# Substitutions in a minibinder against a Kribbella anti-sigma factor antagonist

A binding site that mixes hydrophobic and polar groups poses a double problem. Covering its nonpolar side chains is favorable, but every hydroxyl, charge or backbone group that loses water in the process needs a new partner. The target here, an anti-sigma factor antagonist from Kribbella, presents such a site, built mostly from helices.

Target sequence: MSDELLSLDVQDRGPDLVVTVSGELDFGTTSTFLDATRPLAKSGRPVILDLTGLAFCDSSGLGAFVRLHKQLESTGGRLTLAGPRAQLRSTLELTMLHRILHVRDDLPAPGDA

Starting minibinder, 91 residues: SRFMAEHGLTEEDADEYIEGVLEALYAVYIVLYNLARARARGDREAERRAIEDGRRVKREILVGFRARFGKQPNILEVAEKIFRAMDEAAQ

Here is the predicted structure of the unmutated complex.
Amino acid sequence: MSDELLSLDVQDRGPDLVVTVSGELDFGTTSTFLDATRPLAKSGRPVILDLTGLAFCDSSGLGAFVRLHKQLESTGGRLTLAGPRAQLRSTLELTMLHRILHVRDDLPAPGDA
Amino acid sequence: SRFMAEHGLTEEDADEYIEGVLEALYAVYIVLYNLARARARGDREAERRAIEDGRRVKREILVGFRARFGKQPNILEVAEKIFRAMDEAAQ
Repeated sequence: MSDELLSLDVQDRGPDLVVTVSGELDFGTTSTFLDATRPLAKSGRPVILDLTGLAFCDSSGLGAFVRLHKQLESTGGRLTLAGPRAQLRSTLELTMLHRILHVRDDLPAPGDA
Repeated sequence: SRFMAEHGLTEEDADEYIEGVLEALYAVYIVLYNLARARARGDREAERRAIEDGRRVKREILVGFRARFGKQPNILEVAEKIFRAMDEAAQ
């Protein structure tokens, strides 16, 4: 359906988990994102967000990334943000959050995350 | 984190930094949204209020950051960059 605001697809790659995030992550969609990703943080494995399809992310979305980052650190996992588009990349750089969150240009190969 | 260690920050300092950055971004979002809406409607009084709100929010956040983060000067630099981006978007 072309009016879907946020779409999440989870792929278990063995060494890690990839969540493909598409659409918009904002105040209205953050709870959906957190509900889907919270169980993955418990696995203790690395979680990679494939953000190449994420068209918009506001401060609520950034807060969700930070929350997930902290959850993964507490379980021995690691959060990687892969392929943020120009707007999100610029915001991460302007706020120095790219120095706190692990940001990559491309989706890492399984086991490299 | 490595960022926190490189700047001599505790985990508590890191949480305060992140909270502050998110608050500033949210405030900027609200100002720019109101400004864009006022311009789309041709409402010049709402436009003037949004511009003044932007100046007030910038002033208030920088004062608060200076009080909270006076020994962490890179945080003030980040806040100033956020507000410069707001000013550019408002043009």

All structures and binding outcomes here are predictions, with no affinity measurements behind them.

In the starting model, binder helix 1 places Phe3 against target Met96, Arg99 and Ile100, and pairs Glu6 with Arg99. From binder helix 2, Tyr17, Ile18, Val21, Leu22 and Leu25 cover a target surface that includes Leu62, Val66, Thr95, Leu97 and Ile100, while Asp15 pairs with target Lys70. Binder helix 4 brings Val78, Lys81 and Ile82 to target Leu94 and Thr95. Each step alters the best binder so far, called the incumbent, and is compared with it.

## Step 1: A14L

The A14L variant is predicted to bind far better than the start. Ala14, on binder helix 2, has no consistent contact with the target, whereas leucine reaches target Ile100. The longer side chain probably helps by burying more of a hydrophobic residue already partly covered by binder Phe3, Tyr17 and Ile18. This variant becomes the incumbent.

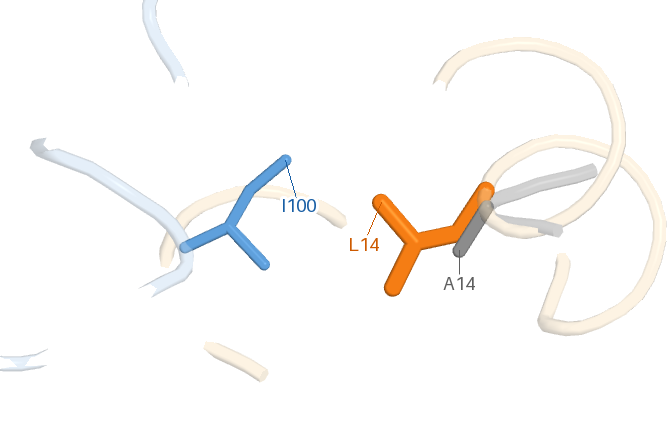
A14L beside target Ile100, with the old side chain in gray, the new one in orange and the target in blue. Here and below, any dashes link polar atoms that lie close in one sampled model; only those that persist from model to model count as bonds in the text.

## Step 2: Y26Q

Y26Q is predicted to boost binding and is carried forward. On helix 2, Tyr26 rests against target Phe27, while glutamine only grazes target Ser59. Nearby, binder Leu22 trades target Gly63 for Ser59. Losing an aromatic contact is no obvious advantage, so the contacts leave this gain unexplained.

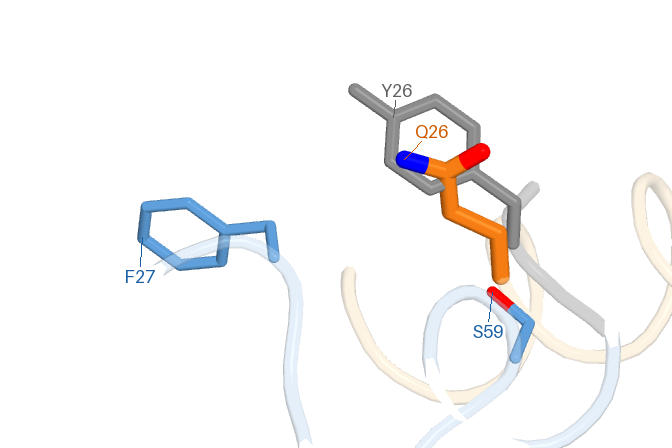
Y26Q with target Phe27 and Ser59.

## Step 3: Q26R

With Q26R at the same position, the design is predicted to bind better again. Arginine, like glutamine, makes only a glancing contact with target Ser59. Longer-range attraction to acidic target residues such as Asp58 is possible, but the model shows no new salt bridge. Arg26 joins the incumbent.

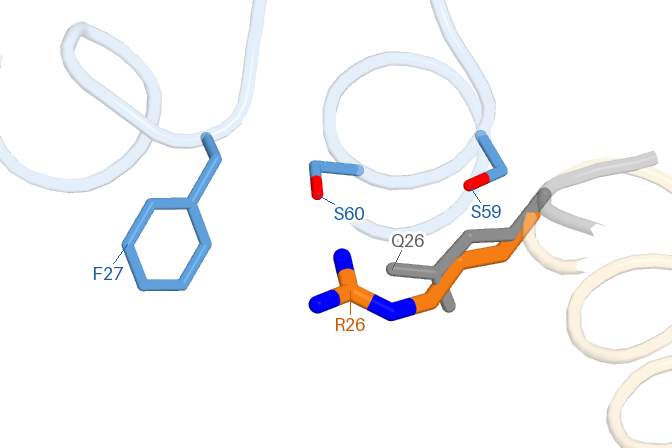
Q26R with target Phe27, Ser59 and Ser60.

## Step 4: F3L/K81E

The pair F3L/K81E is predicted to diminish binding sharply, and the incumbent stands. The Phe3 ring on helix 1 lies against target Met96, Arg99 and Ile100, which the smaller leucine hardly reaches. On helix 4, glutamate reverses the charge of Lys81 and gives up most of its contact with target Leu94. Both substitutions thin the interface, so either could be responsible.

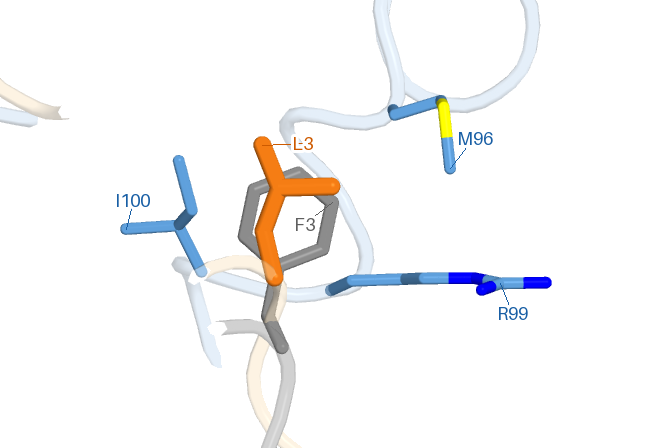
F3L with target Met96, Arg99 and Ile100.

## Step 5: H7Y/L25V

The H7Y/L25V variant is predicted to bind worse and is set aside. On helix 1, Tyr7 turns histidine's faint contact with target Met96 into a full one. On helix 2, however, Val25 meets target Ser59 instead of the Thr91 and Thr95 that leucine covers. The loss at the threonines may outweigh the gain, although neither substitution is tested alone.

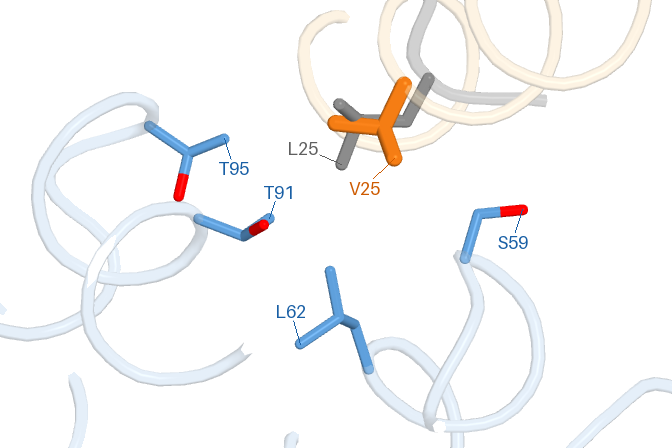
L25V with target Ser59, Leu62, Thr91 and Thr95.

## Step 6: V78L

V78L is predicted to diminish binding greatly. In the incumbent, Val78 of helix 4 fits against target Thr95 and Met96. With leucine the complex cannot be placed reliably, so there are no new contacts to interpret. One plausible reading is that the space suits a compact side chain and cannot take a longer one. Val78 stays.

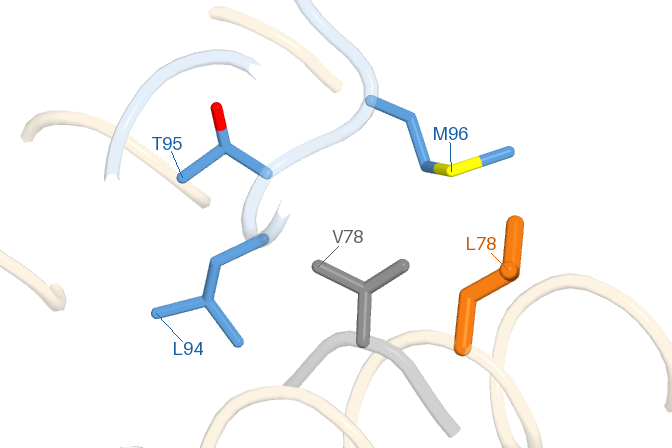
V78L with target Leu94, Thr95 and Met96.

## Step 7: F3Y/E6Q

Changing helix 1 by F3Y/E6Q gives a design predicted to bind far worse. Tyr3 keeps contact with target Arg99 but leaves Met96 and Ile100, and neutral Gln6 loses the salt bridge that glutamate makes with Arg99. The cost may come from bringing a hydroxyl to a hydrophobic patch, from removing the charge pair, or from both. Neither substitution is kept.

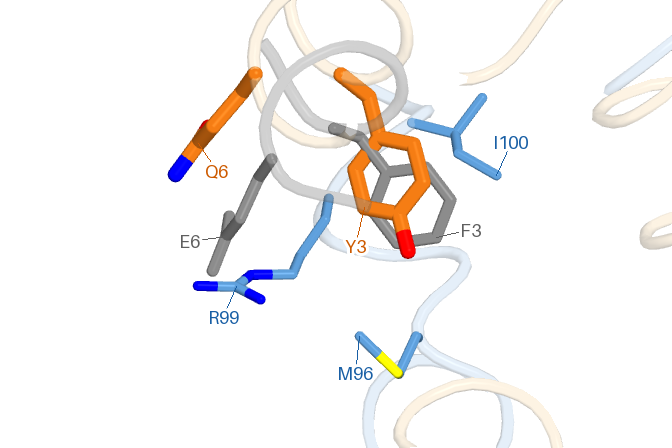
F3Y/E6Q with target Met96, Arg99 and Ile100.

## Step 8: Y29E/I75L

Together, Y29E/I75L are predicted to boost binding, and both enter the incumbent. Tyr29 on helix 2 merely brushes target Phe56, whereas glutamate settles against target Asp58 and Ser59 and hydrogen bonds to the serine's side chain and backbone. On helix 4, Leu75 gains a light contact with target Met96, and elsewhere binder Leu22 returns from target Ser59 to Gly63.

A carboxylate is a strong hydrogen bond acceptor, which may compensate for placing Glu29 near the like charge of target Asp58. Its contribution cannot be separated from that of Leu75, however.

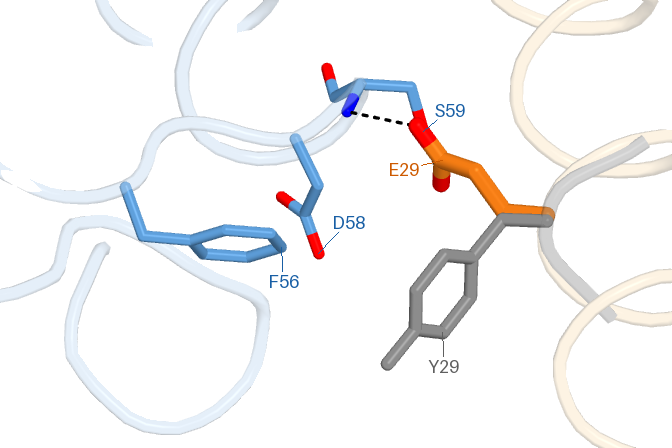
Y29E with target Phe56, Asp58 and Ser59.

## Step 9: Y17L

With Y17L, the design is predicted to bind worse. Tyr17 on helix 2 both hydrogen bonds to the backbone of target Thr95 and leans on target Ile100. Leucine does neither, and binder Leu25 and Val78 also lose Thr95, although Ile82 gains it. The position seems to need tyrosine's reach and polar tip, and the incumbent retains it.

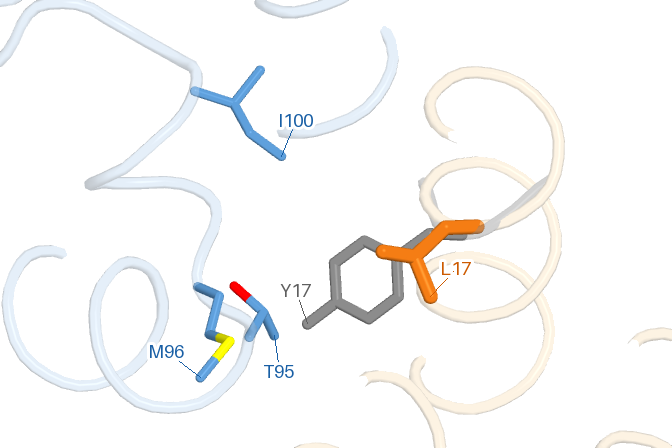
Y17L with target Thr95, Met96 and Ile100.

## Step 10: I82V

I82V, on helix 4, is predicted to diminish binding severely and is dropped. In the incumbent, Ile82 only skims target Leu94, while valine sits against both Leu94 and Thr95. Binder Ala85 also gains Leu94, but Lys81 loses it and Leu22 loses target Gly63. These exchanges do not explain so large a penalty, though they suggest that the smaller residue alters how helix 4 is seated.

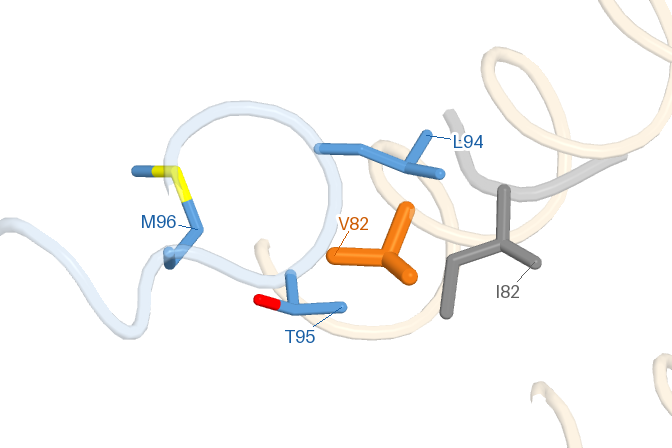
I82V with target Leu94, Thr95 and Met96, the old binder superimposed on the new pose.

## Step 11: V21Q

The V21Q variant is predicted to bind worse. Valine and glutamine both contact target Thr95 from helix 2, so the difference probably lies in their chemistry. An amide is costly to remove from water, and this one gains no hydrogen bond to the target in return. Val21 remains.

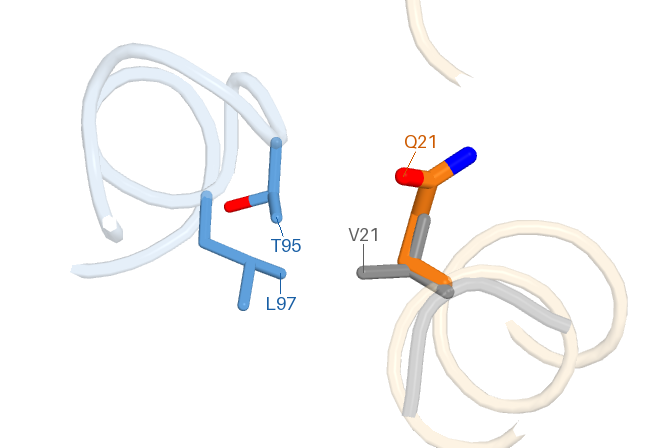
V21Q with target Thr95 and Leu97.

## Step 12: V21N

The shorter amide of V21N is predicted to diminish binding steeply, again leaving valine in place. Asn21 does hydrogen bond to the backbone of target Thr95, but binder Tyr17 loses its own bond to that backbone, and both Tyr17 and Phe3 lose target Ile100. The new bond appears to come at the expense of existing interactions. Both amides thus point to a nonpolar residue here.

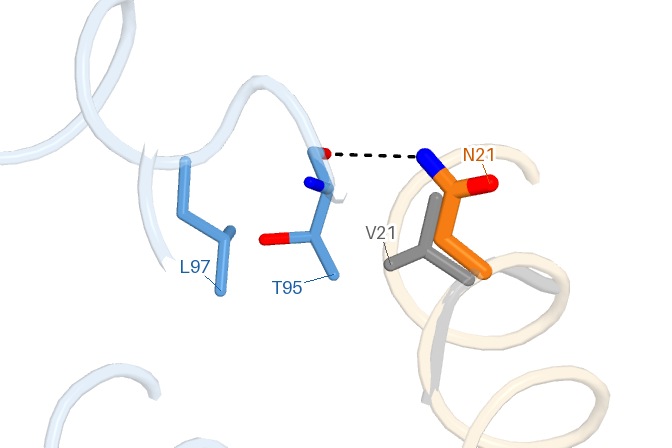
V21N with target Thr95 and Leu97.

## Step 13: E29N/N74V

A design carrying E29N/N74V is predicted to bind far worse and is not retained. Asn29 makes no lasting target contact, forfeiting glutamate's hydrogen bonds to target Ser59. On helix 4, Val74 engages target Met96 more fully than asparagine does. The lost bonds are a likely cause, but a penalty from replacing Asn74 cannot be excluded.

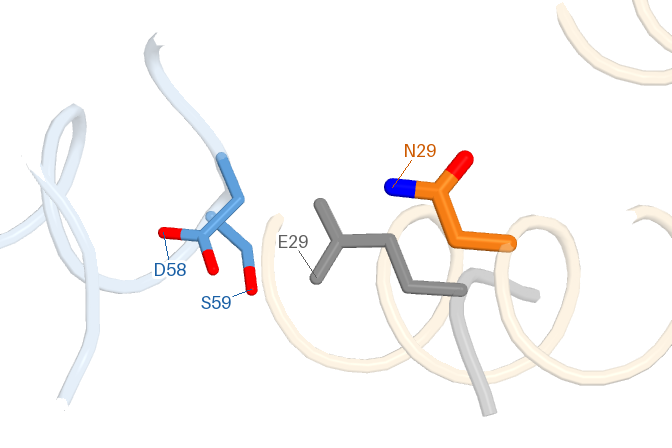
E29N with target Asp58 and Ser59.

## Step 14: E29L/N74M

At the same positions, E29L/N74M is predicted to diminish binding heavily, so the incumbent is unchanged. The model yields no dependable arrangement of the complex. A leucine side chain cannot hydrogen bond to target Ser59, which fits a role for binder Glu29. Yet Asn74 is again replaced alongside it, and the two effects remain entangled.

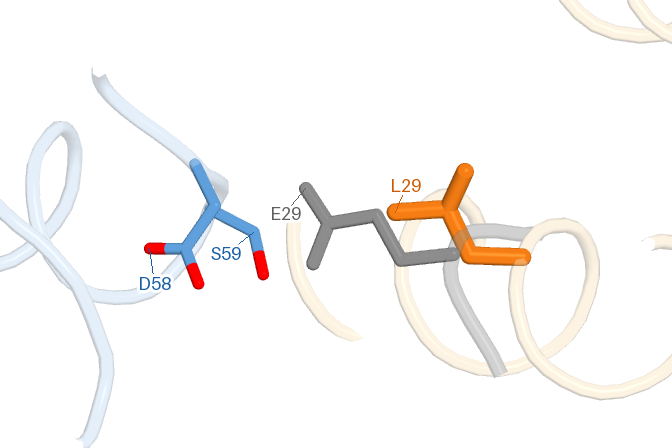
E29L with target Asp58 and Ser59.

## Step 15: I18Y/L22V

With I18Y/L22V on helix 2, the design is predicted to bind worse. Tyr18 keeps isoleucine's contacts with target Val66, Leu97 and Ile100 and adds Lys70. Val22 leaves target Leu62 and Gly63 for Ser59, and binder Leu25 loses target Thr95. Valine may be too short, or tyrosine too bulky, for this stretch of the surface. Neither is carried forward.

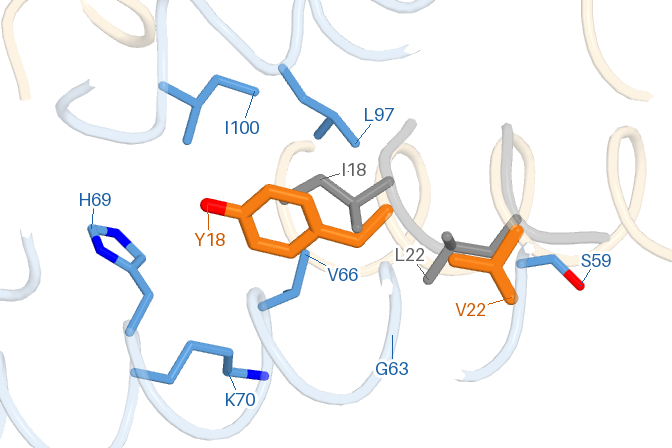
I18Y/L22V with target residues including Ser59, Gly63, Val66, Lys70, Leu97 and Ile100.

## Step 16: L22R

L22R is predicted to diminish binding, and leucine stays. Arginine remains against target Gly63 and adds a hydrogen bond to the Ser59 backbone, but it loses target Leu62. Valine loses the same partner in the previous step, suggesting that hydrophobic contact with Leu62 is what this position supplies.

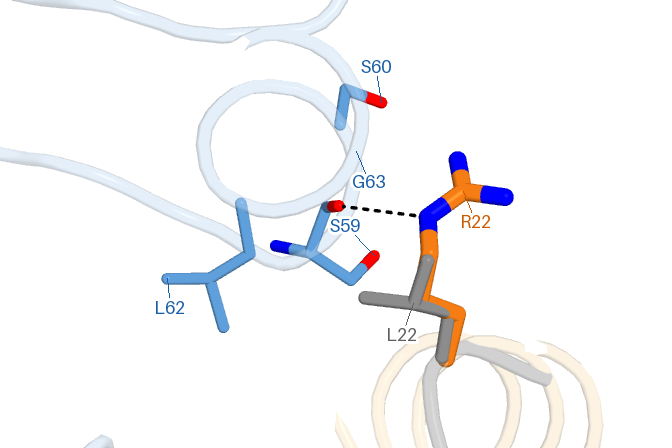
L22R with target Ser59, Ser60, Leu62 and Gly63.

## Step 17: D15I

The D15I variant is predicted to bind far worse. On helix 2, isoleucine touches target Lys70 and Ile100 but cannot replace aspartate's salt bridge to Lys70. The binder shifts, breaking the links from its Glu6, Tyr17 and Phe3 to target Arg99, Thr95 and Ile100, respectively. Binder Glu11 gains a hydrogen bond to target His69 but approaches the like charge of target Glu73. Asp15 may therefore help hold the whole interface in register, and it is retained.

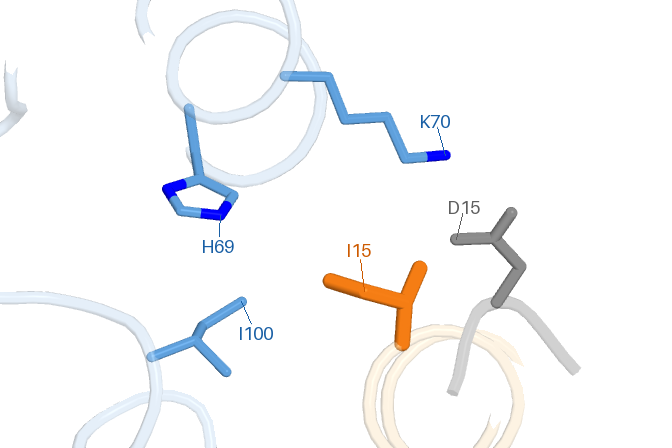
D15I with target His69, Lys70 and Ile100.

## Step 18: K81R

K81R leaves predicted binding essentially unchanged. Arginine preserves lysine's contact with target Leu94 and adds a hydrogen bond to that residue's backbone. Such a bond may gain little if it simply replaces one to water. The incumbent keeps Lys81.

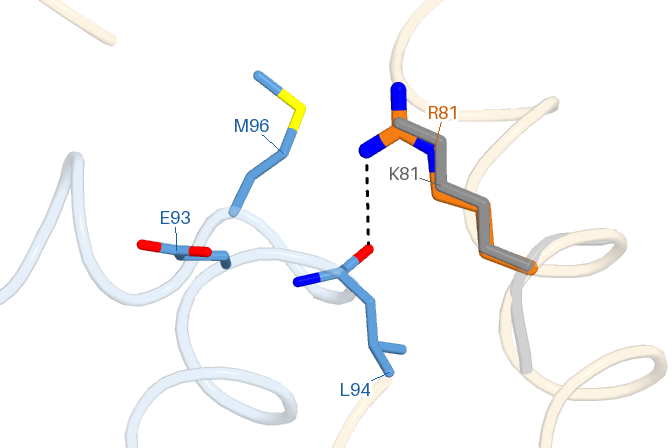
K81R with target Glu93, Leu94 and Met96.

## The final design: A14L/Y26R/Y29E/I75L

The best design of the series is the incumbent from step 8. It is predicted to bind far better than the start, and its interface is modelled with confidence.

Final sequence: SRFMAEHGLTEEDLDEYIEGVLEALRAVEIVLYNLARARARGDREAERRAIEDGRRVKREILVGFRARFGKQPNLLEVAEKIFRAMDEAAQ

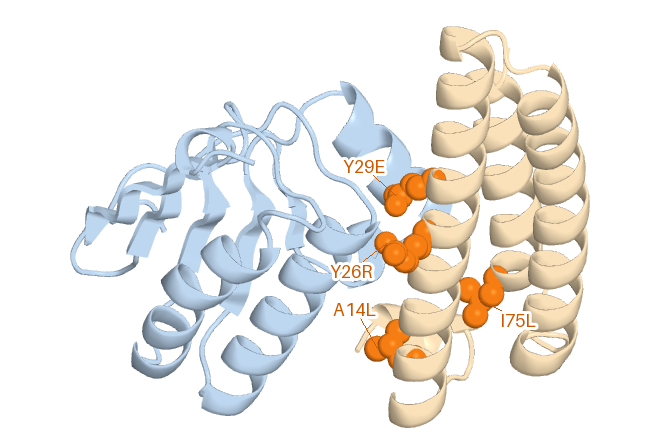
The final complex, with the target in pale blue, the binder in pale orange and side chains that differ from the start as orange spheres.

## What the target wants from a binder

The predictions favor closely fitted hydrophobic side chains across the middle of the site. Binder Phe3, Leu14, Tyr17 and Ile18 surround target Ile100, with leucine at 14 giving the largest predicted gain of any step. Binder Val21, Leu25 and Val78 cover target Thr95, and Leu22 reaches target Leu62. Beside target Leu94, binder position 81 accepts lysine or arginine, while position 82 favors isoleucine over valine.

Polar groups are favored where they have specific partners: binder Asp15 with target Lys70, and binder Tyr17 with the Thr95 backbone. Binder Glu6 with target Arg99 and binder Glu29 with target Ser59 fit the same pattern, although their evidence comes only from paired substitutions. Position 26 favors arginine over glutamine, and glutamine over tyrosine, for reasons the contacts do not reveal.

The predictions argue against amides at binder position 21, arginine at 22, leucine at 78, and exchanging the polar groups at 15 or 17 for aliphatic ones. Shortening the side chains at 3, 22 or 25 also looks unfavorable, though each is tested only in a pair. On this surface, an added contact or hydrogen bond must be weighed against the interactions it displaces.